The target is a bacterial HicB-like antitoxin of toxin-antitoxin system domain-containing protein, possibly just one domain of it.

Target sequence: MRSPSVPQYTVGMTFRVVLEHDSETGDYSAVCPELPGCASAGETEEEARANIREAIELYLAPGEIDVPENAKLFEVTVG

Starting minibinder sequence: QSLEELVKAGFREARLVARDKKPRAAVIKRDPVDGRLYFTLAYEDDGERRRLSIPVEEILSYRGSPPEAFRVLLRKYLRRQ

Here is the predicted structure of the unmutated complex.
Amino acid sequence: MRSPSVPQYTVGMTFRVVLEHDSETGDYSAVCPELPGCASAGETEEEARANIREAIELYLAPGEIDVPENAKLFEVTVG
Amino acid sequence: QSLEELVKAGFREARLVARDKKPRAAVIKRDPVDGRLYFTLAYEDDGERRRLSIPVEEILSYRGSPPEAFRVLLRKYLRRQ
Repeated sequence: MRSPSVPQYTVGMTFRVVLEHDSETGDYSAVCPELPGCASAGETEEEARANIREAIELYLAPGEIDVPENAKLFEVTVG
Repeated sequence: QSLEELVKAGFREARLVARDKKPRAAVIKRDPVDGRLYFTLAYEDDGERRRLSIPVEEILSYRGSPPEAFRVLLRKYLRRQ
């Protein structure tokens, strides 16, 4: 049975997003205040919603990592 | 002072100077390797997803307001040939 014995990729972080609409241009912009520095936009609300997901993923992803020759890289999954 | 204000200014400027590249997302975060803050923009170029990164230090060291700095630096970083 899934909880708690199944690998959890449905356990995720939930973020609140502020969406703004410019009625003159029709554009939507979105920011995630809980992640300072995360923003997106779209021509529709659906596009802005999809794009803020990409922005959140960019924000939370590890950057490129320079692994020195005398070092090792390994991954840890939490949750 | 707030990263939210800075990323919004940069993204708004990207939408103005490069609307044809369909900017989708922008973040400011610290690079774990060099410890510096970068403004990273996700956009499209010729139908392919692309990213660019501008050190926040470069933006803040520019004379003028953040929108003015972003306008100049975004054009610089988008111009590859």

Every structure and binding effect described here is a computed prediction, not a measurement.

## Mutant 1: A25->E, A26->R

After A25->E and A26->R in its first strand, does the binder hold the target more or less avidly? Less avidly, the prediction says, so the starting design remains the baseline. Binder A25 rests against target A55, and binder A26 forms a backbone hydrogen bond with target A39. The mutant cannot be placed reliably, but long charged side chains may fit poorly where the chains run so close.

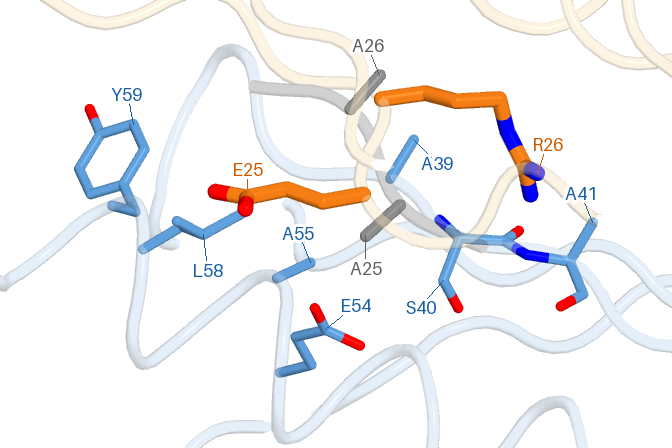
A25->E and A26->R laid onto the earlier pose near target A39 and A55, with old side chains gray, new ones orange and target residues blue. These views use one predicted model apiece and draw its polar contacts as dashes; the text follows the consensus of the predictions, so the two can differ.

## Mutant 2: E4->D, E5->D

Does the binder gain or lose affinity with E4->D and E5->D in its first helix? Neither; predicted affinity is conserved. E4 only grazes target V31, P33 and G37, while the shorter D4 hydrogen-bonds to the G37 backbone, without evident benefit. Position 5 makes no lasting contact either way.

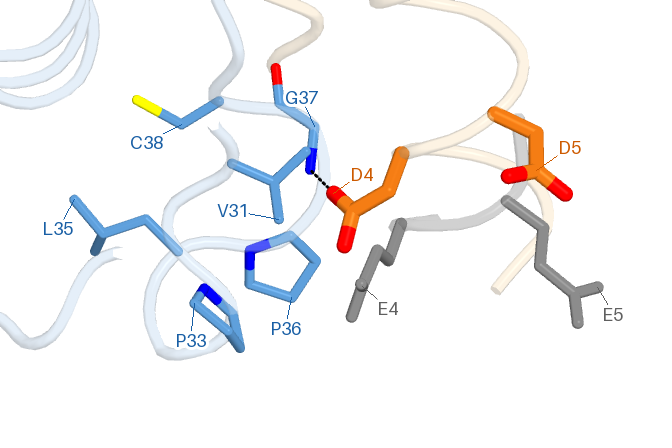
E4->D and E5->D, with target V31, P33 and G37.

## Mutant 3: E4->D, R19->A, F70->Y

Which binds more strongly, the baseline or a mutant with E4->D, R19->A and F70->Y? Neither; they are modelled as equivalent. D4 again reaches the backbone of target G37, while alanine removes the salt bridge from binder loop residue R19 to target D27. Position 70, in the third helix, stays off the target. Either the bridge matters little or the changes offset each other.

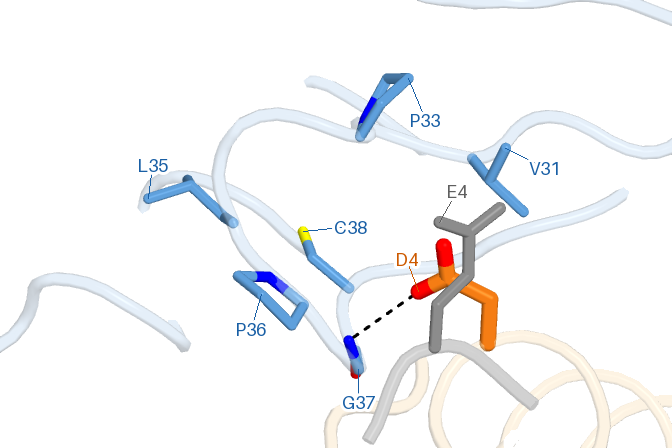
E4->D beside target V31, P36 and G37.

## Mutant 4: L3->Q, R19->M, R24->K

Do L3->Q, R19->M and R24->K leave binding better or worse? Neither; computed binding is about equal. In the first helix, L3 leans on target P36, whereas Q3 merely brushes P36 and G37. M19 loses the bridge to target D27. In the first strand, R24 touches target N51 and bridges to E54, while K24 simply lies against E54. The lost contacts appear dispensable here.

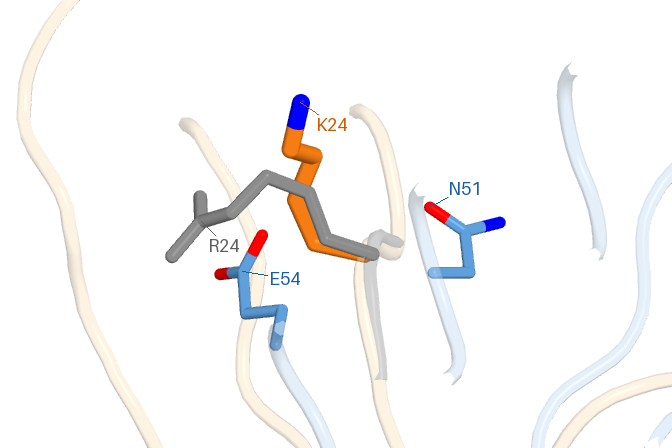
R24->K near target N51 and E54, with the old binder laid onto the new pose.

## Mutant 5: L74->I

Does L74->I, in the binder's third helix, reduce affinity? No, predicted affinity holds steady. Neither side chain keeps contact with the target, and the fold probably tolerates a swap between hydrophobic residues of equal size. The baseline is still the starting design.

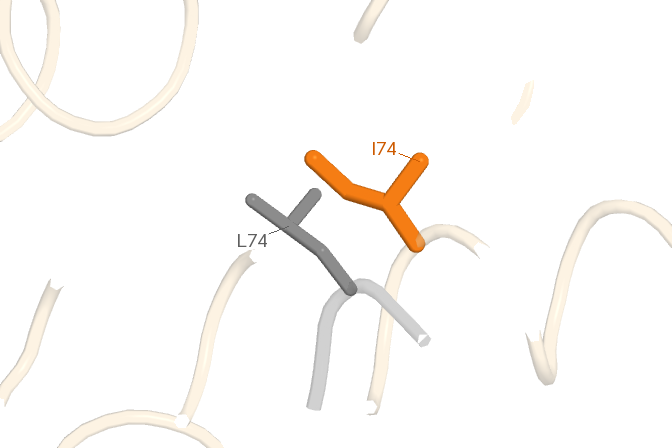
L74->I, with no target residue close enough to draw.

## Mutant 6: E4->H, L52->I, L74->I

What is the predicted effect of E4->H, L52->I and L74->I on binding? Positive. Where E4 skims the surface, H4 nestles among target V31, P33 and P36 through A39, hydrogen-bonding to the backbone of C32, L35, G37 and C38. Binder K8 also gains contact with target A39.

Histidine's flat ring can both donate and accept hydrogen bonds, which may suit this loop's exposed backbone. Positions 52, in the third strand, and 74 stay off the target, but an indirect contribution cannot be excluded. All three substitutions enter the baseline.

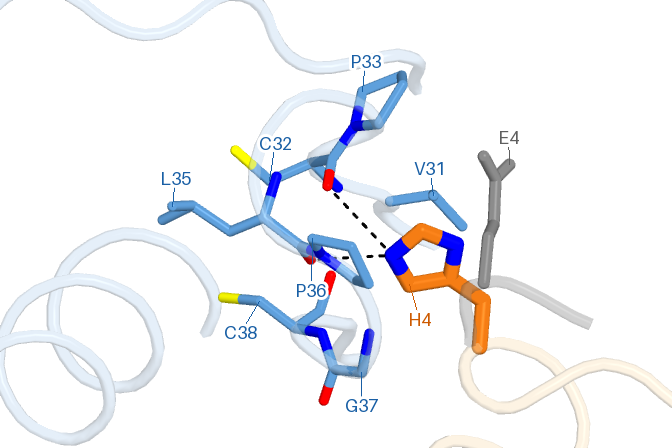
E4->H with target V31 through P33 and L35 through C38.

## Mutant 7: V7->E, R15->Y

With V7->E and R15->Y in the first helix, does the binder bind more or less avidly? Less avidly, by prediction. In the baseline, V7 sits against target G37 and A39, while R15 touches target G42 and forms salt bridges with E43 and E47. No dependable arrangement emerges for the mutant. Burying a charge at position 7 could hurt, as could removing one that complements an acidic patch.

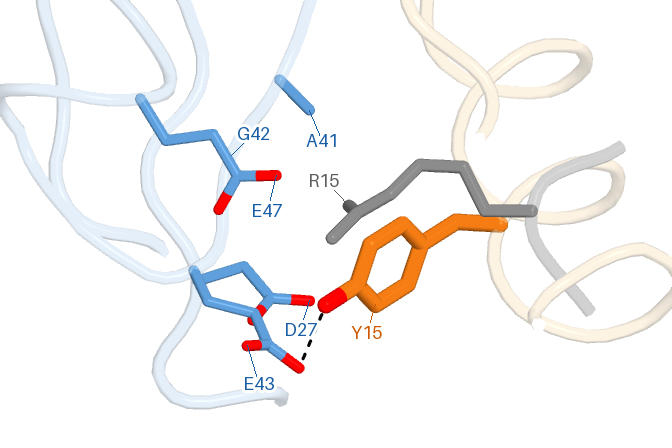
R15->Y near target G42, E43 and E47.

## Mutant 8: K8->L

Does K8->L, in the first helix, bring a gain or a loss of affinity? A large predicted gain, and it joins the baseline. K8 lies over target S29, V31 and A39, whereas L8 covers S29, A39 and S40. These small, uncharged strand residues offer lysine no countercharge, so leucine probably covers them at less cost. Elsewhere, binder R12 picks up target A41 and binder V33 picks up target D66, while binder V7 leaves target G37.

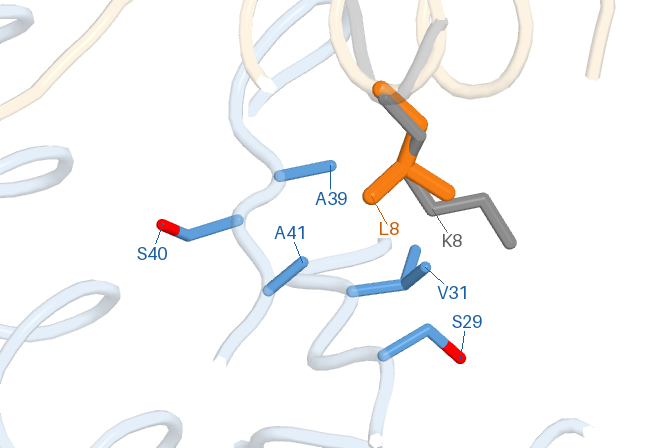
K8->L with target S29, V31, A39 and S40.

## Mutant 9: H4->D, R24->K

How does a mutant with H4->D and R24->K rank against the baseline? They look equivalent in computed strength. H4's broad network shrinks to D4's contact with target V31 and hydrogen bond to the G37 backbone. K24 gives up the salt bridge to target E54 and only grazes it and N51. The contacts do not explain why these losses cost so little.

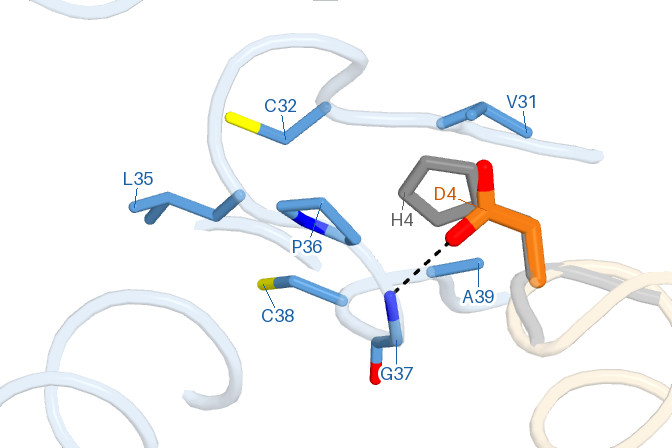
H4->D beside target V31, C32, L35 and G37.

## Mutant 10: A9->I, R51->E

Is binding better or worse after A9->I in the first helix and R51->E in the third strand? Better, as modelled, and both are carried forward. Position 9 has no lasting target contact before or after, and E51 touches target L58 more lightly than R51 does. Binder V7 regains target G37 and binder V27 adds target C38, while binder F11 loses target N51. The binder may settle differently, but neither substitution can be credited alone.

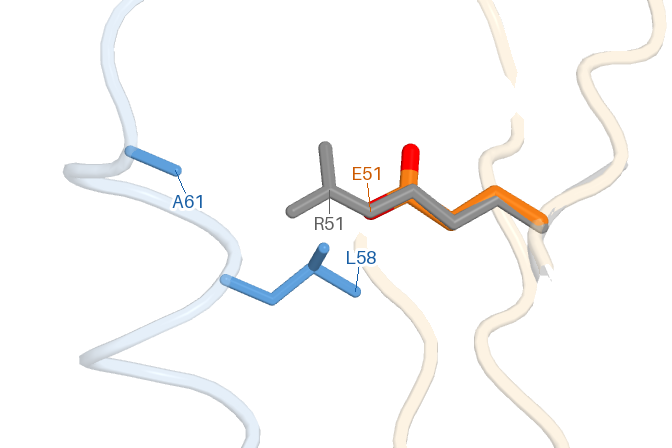
R51->E near target L58 and A61.

## Mutant 11: H4->I, V27->T, A42->L

Do H4->I, V27->T and A42->L reduce affinity? Yes, predicted affinity falls sharply, and the mutant has no trustworthy placement. Isoleucine cannot make H4's side-chain hydrogen bonds to the target loop. Threonine brings a hydroxyl to where V27, in the first strand, meets the largely nonpolar target C38, A55, L58 and Y59. Leucine may crowd the spot where A42, in the second strand, touches target L58. Any of these could contribute.

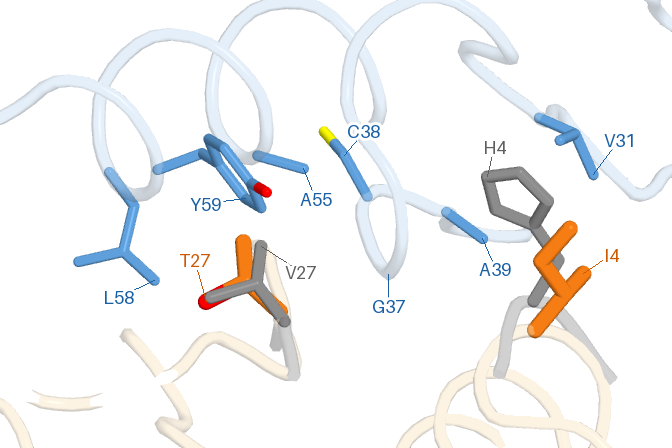
H4->I and V27->T with target V31, C38, A55, L58 and Y59.

## Mutant 12: R49->G

What does R49->G, in the third strand, do to predicted binding? Little. R49 forms a salt bridge with target E54, and glycine keeps no contact. Binder R24 also pairs with that glutamate, which may make R49 redundant. The baseline keeps its arginine.

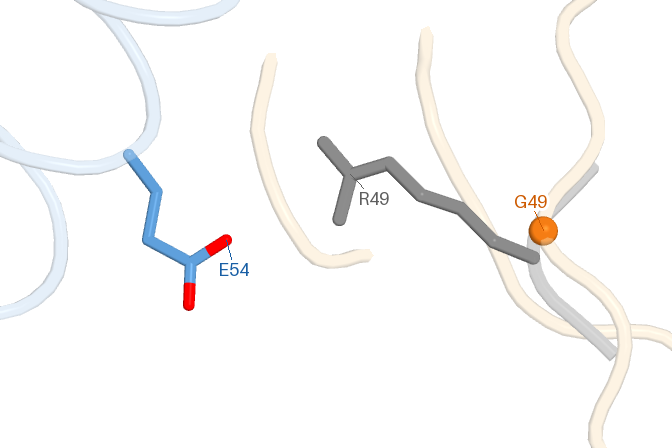
R49->G beside target E54.

## Mutant 13: V7->M, R12->L

After V7->M and R12->L in the first helix, is the target bound more or less avidly? Far less avidly, the prediction suggests. Baseline R12 bridges to target D22 and D27 and touches T25 and A41, and leucine cannot replace that charge pairing. Methionine may also be too long for V7's place against target G37 and A39. The mutant's position is too uncertain to show new contacts, and the two effects cannot be separated.

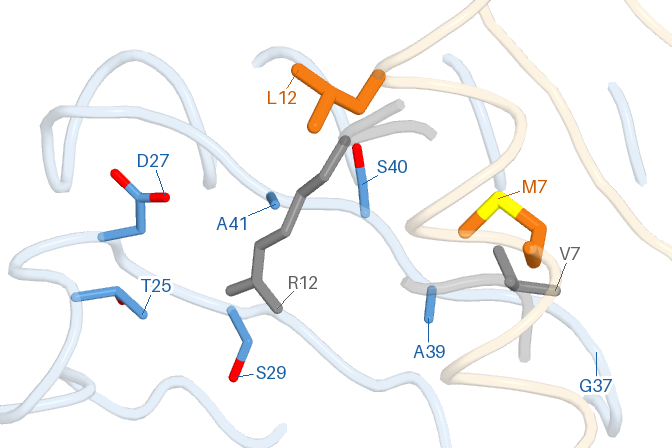
R12->L and V7->M with target T25, D27, G37 and A39.

## Mutant 14: H4->W, V7->D, A25->N

Is affinity gained or lost with H4->W, V7->D and A25->N? Much of the predicted affinity is lost. W4 still covers the target loop but lacks H4's hydrogen bonds to G37 and C38. D7 stays against target G37 and trades valine's packing with A39 for a bond to its backbone. N25 keeps alanine's contacts with target E54 and A55, adding hydrogen bonds to S40 and the N51 backbone.

Meanwhile, binder R12 loses target D22 and A41, and binder R15 loses its bond to target A41. The new hydrogen bonds may not repay the cost of burying larger or more polar groups.

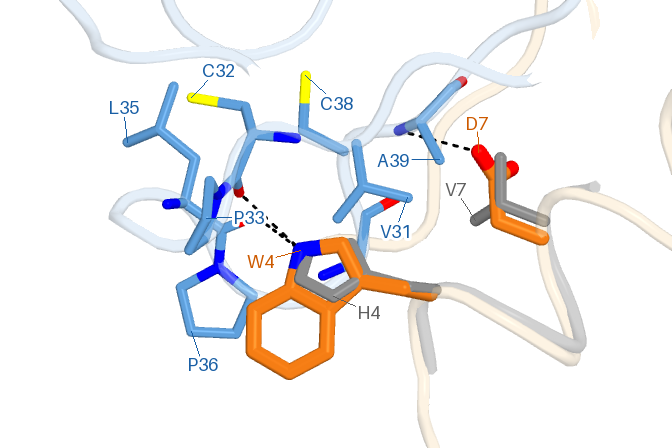
H4->W and V7->D with target C32 and L35 through A39.

## Mutant 15: H4->D, L8->I, R24->K

Which holds the target more strongly, the baseline or a mutant with H4->D, L8->I and R24->K? Neither, by computation. Of H4's partners, D4 retains target V31, A39 and the G37 backbone. I8 keeps target A39 but not S29 or S40, and K24 loses the bridge to target E54. Binder F11 gains target N51, while binder R15 loses its bond to target A41. Nonpolar character at position 8 may matter more than exact shape.

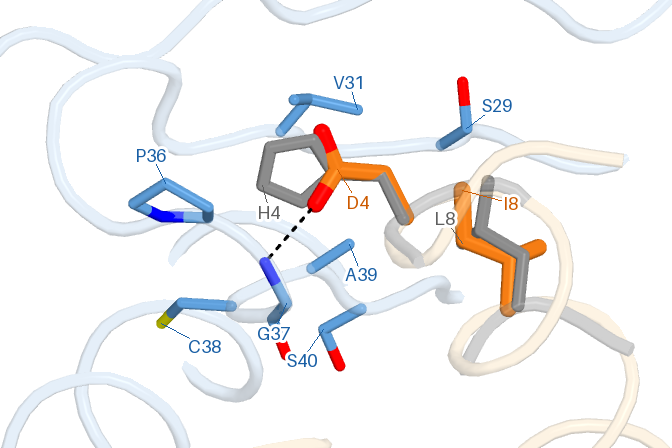
H4->D and L8->I with target S29, V31, G37 and A39.

## Mutant 16: H4->D

Does H4->D alone leave binding better or worse? Neither; predicted binding is about equal, and H4 stays. From histidine's extensive network, D4 keeps only target V31 and a bond to the G37 backbone. That network therefore seems unnecessary in this baseline, which cautions against assigning it the whole gain in mutant 6.

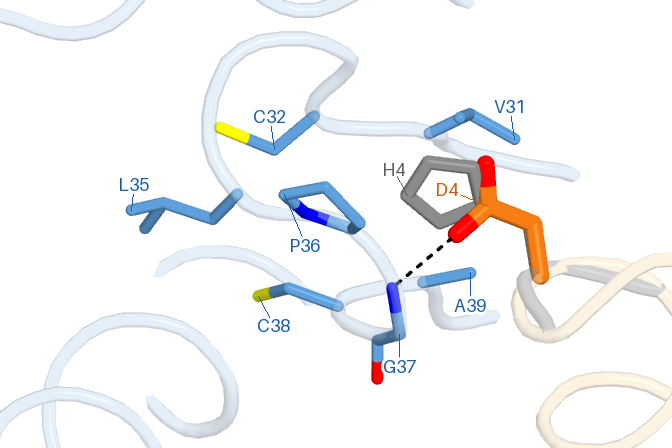
H4->D with target V31, C32 and L35 through A39.

## Mutant 17: V27->F

Does V27->F lower the binder's affinity? Yes, modelled affinity drops steeply. Valine fits among target C38, A55, L58 and Y59, while phenylalanine reaches only L58 and Y59. The ring is probably too large and shifts the binder. In keeping with that, binder H4 loses target A39 and binder R12 loses target D22 and A41, while binder F11 gains target S40 and binder R15 gains target D27 and G42.

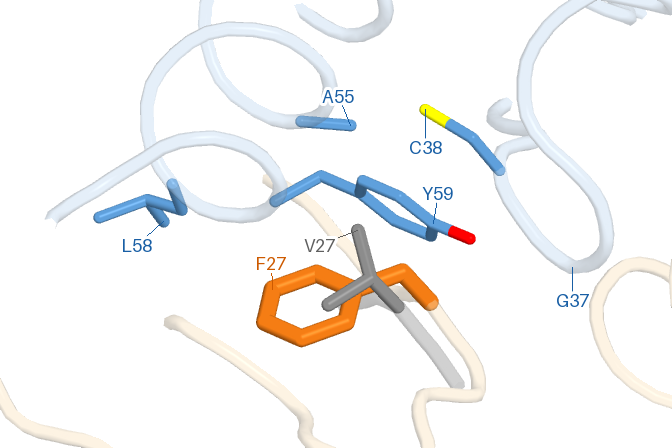
V27->F with target C38, A55, L58 and Y59.

## Mutant 18: F11->M

In brief, what is the predicted effect of F11->M, in the first helix, on binding? Strongly negative. F11 only brushes target S40, A41 and N51, and M11 makes firmer contact with S40 and A41, so local contacts do not explain the loss. Farther off, binder H4 loses its bonds to target C32, L35 and G37, although binder L8, R12 and R15 gain target V31, E24 and D27, respectively. The rigid aromatic ring may help position the helix.

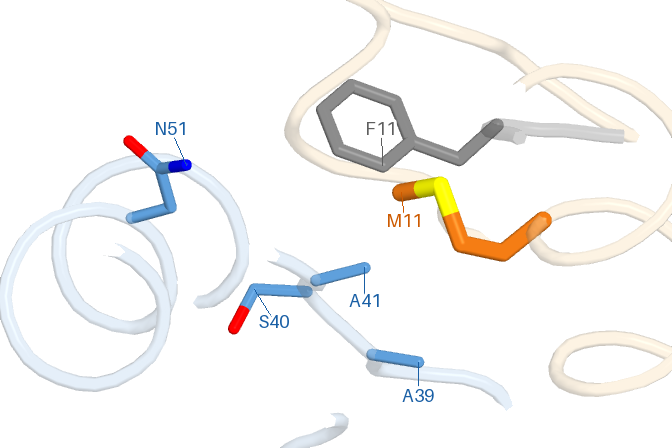
F11->M near target A39, S40, A41 and N51.

## What the predictions favor

The best design is mutant 10, predicted to bind far better than the start. It carries E4->H, K8->L, A9->I, R51->E, L52->I and L74->I.

Final sequence: QSLHELVLIGFREARLVARDKKPRAAVIKRDPVDGRLYFTLAYEDDGERREISIPVEEILSYRGSPPEAFRVLIRKYLRRQ

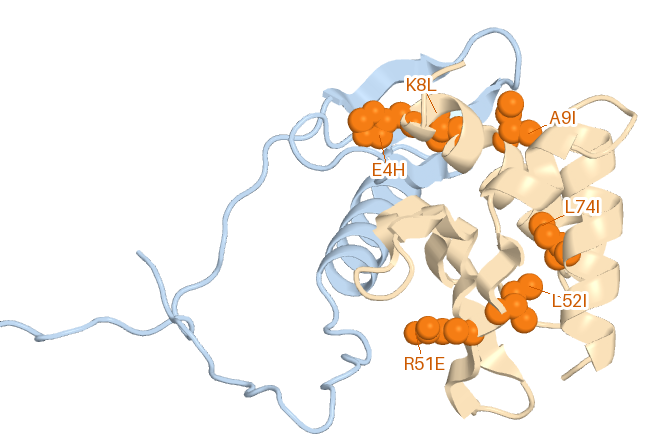
The final complex, with the target pale blue, the binder pale orange and side chains that differ from the start as orange spheres.

The binder's first helix and first strand carry most of the modelled interface. The clearest preferences come from single substitutions: leucine over lysine at position 8, against target S29, A39 and S40; phenylalanine over methionine at 11; and compact valine over phenylalanine at 27, among target C38, A55, L58 and Y59. Position 8 also appears to accept isoleucine, and position 4 takes histidine or aspartate, both of which bond to the target loop's backbone. Binder I28 and K29 hydrogen-bond to the target backbone too, though neither is varied.

Combined substitutions suggest, less certainly, keeping small nonpolar residues at binder positions 7 and 25, and arginines at 12 and 15 facing target D22, D27 and E47. Salt bridges from binder R19, R24 or R49 each seem expendable. Overall, the predictions favor close-fitting nonpolar side chains at the centre of the interface, and avoiding added bulk or polarity at binder positions 7, 25 and 27.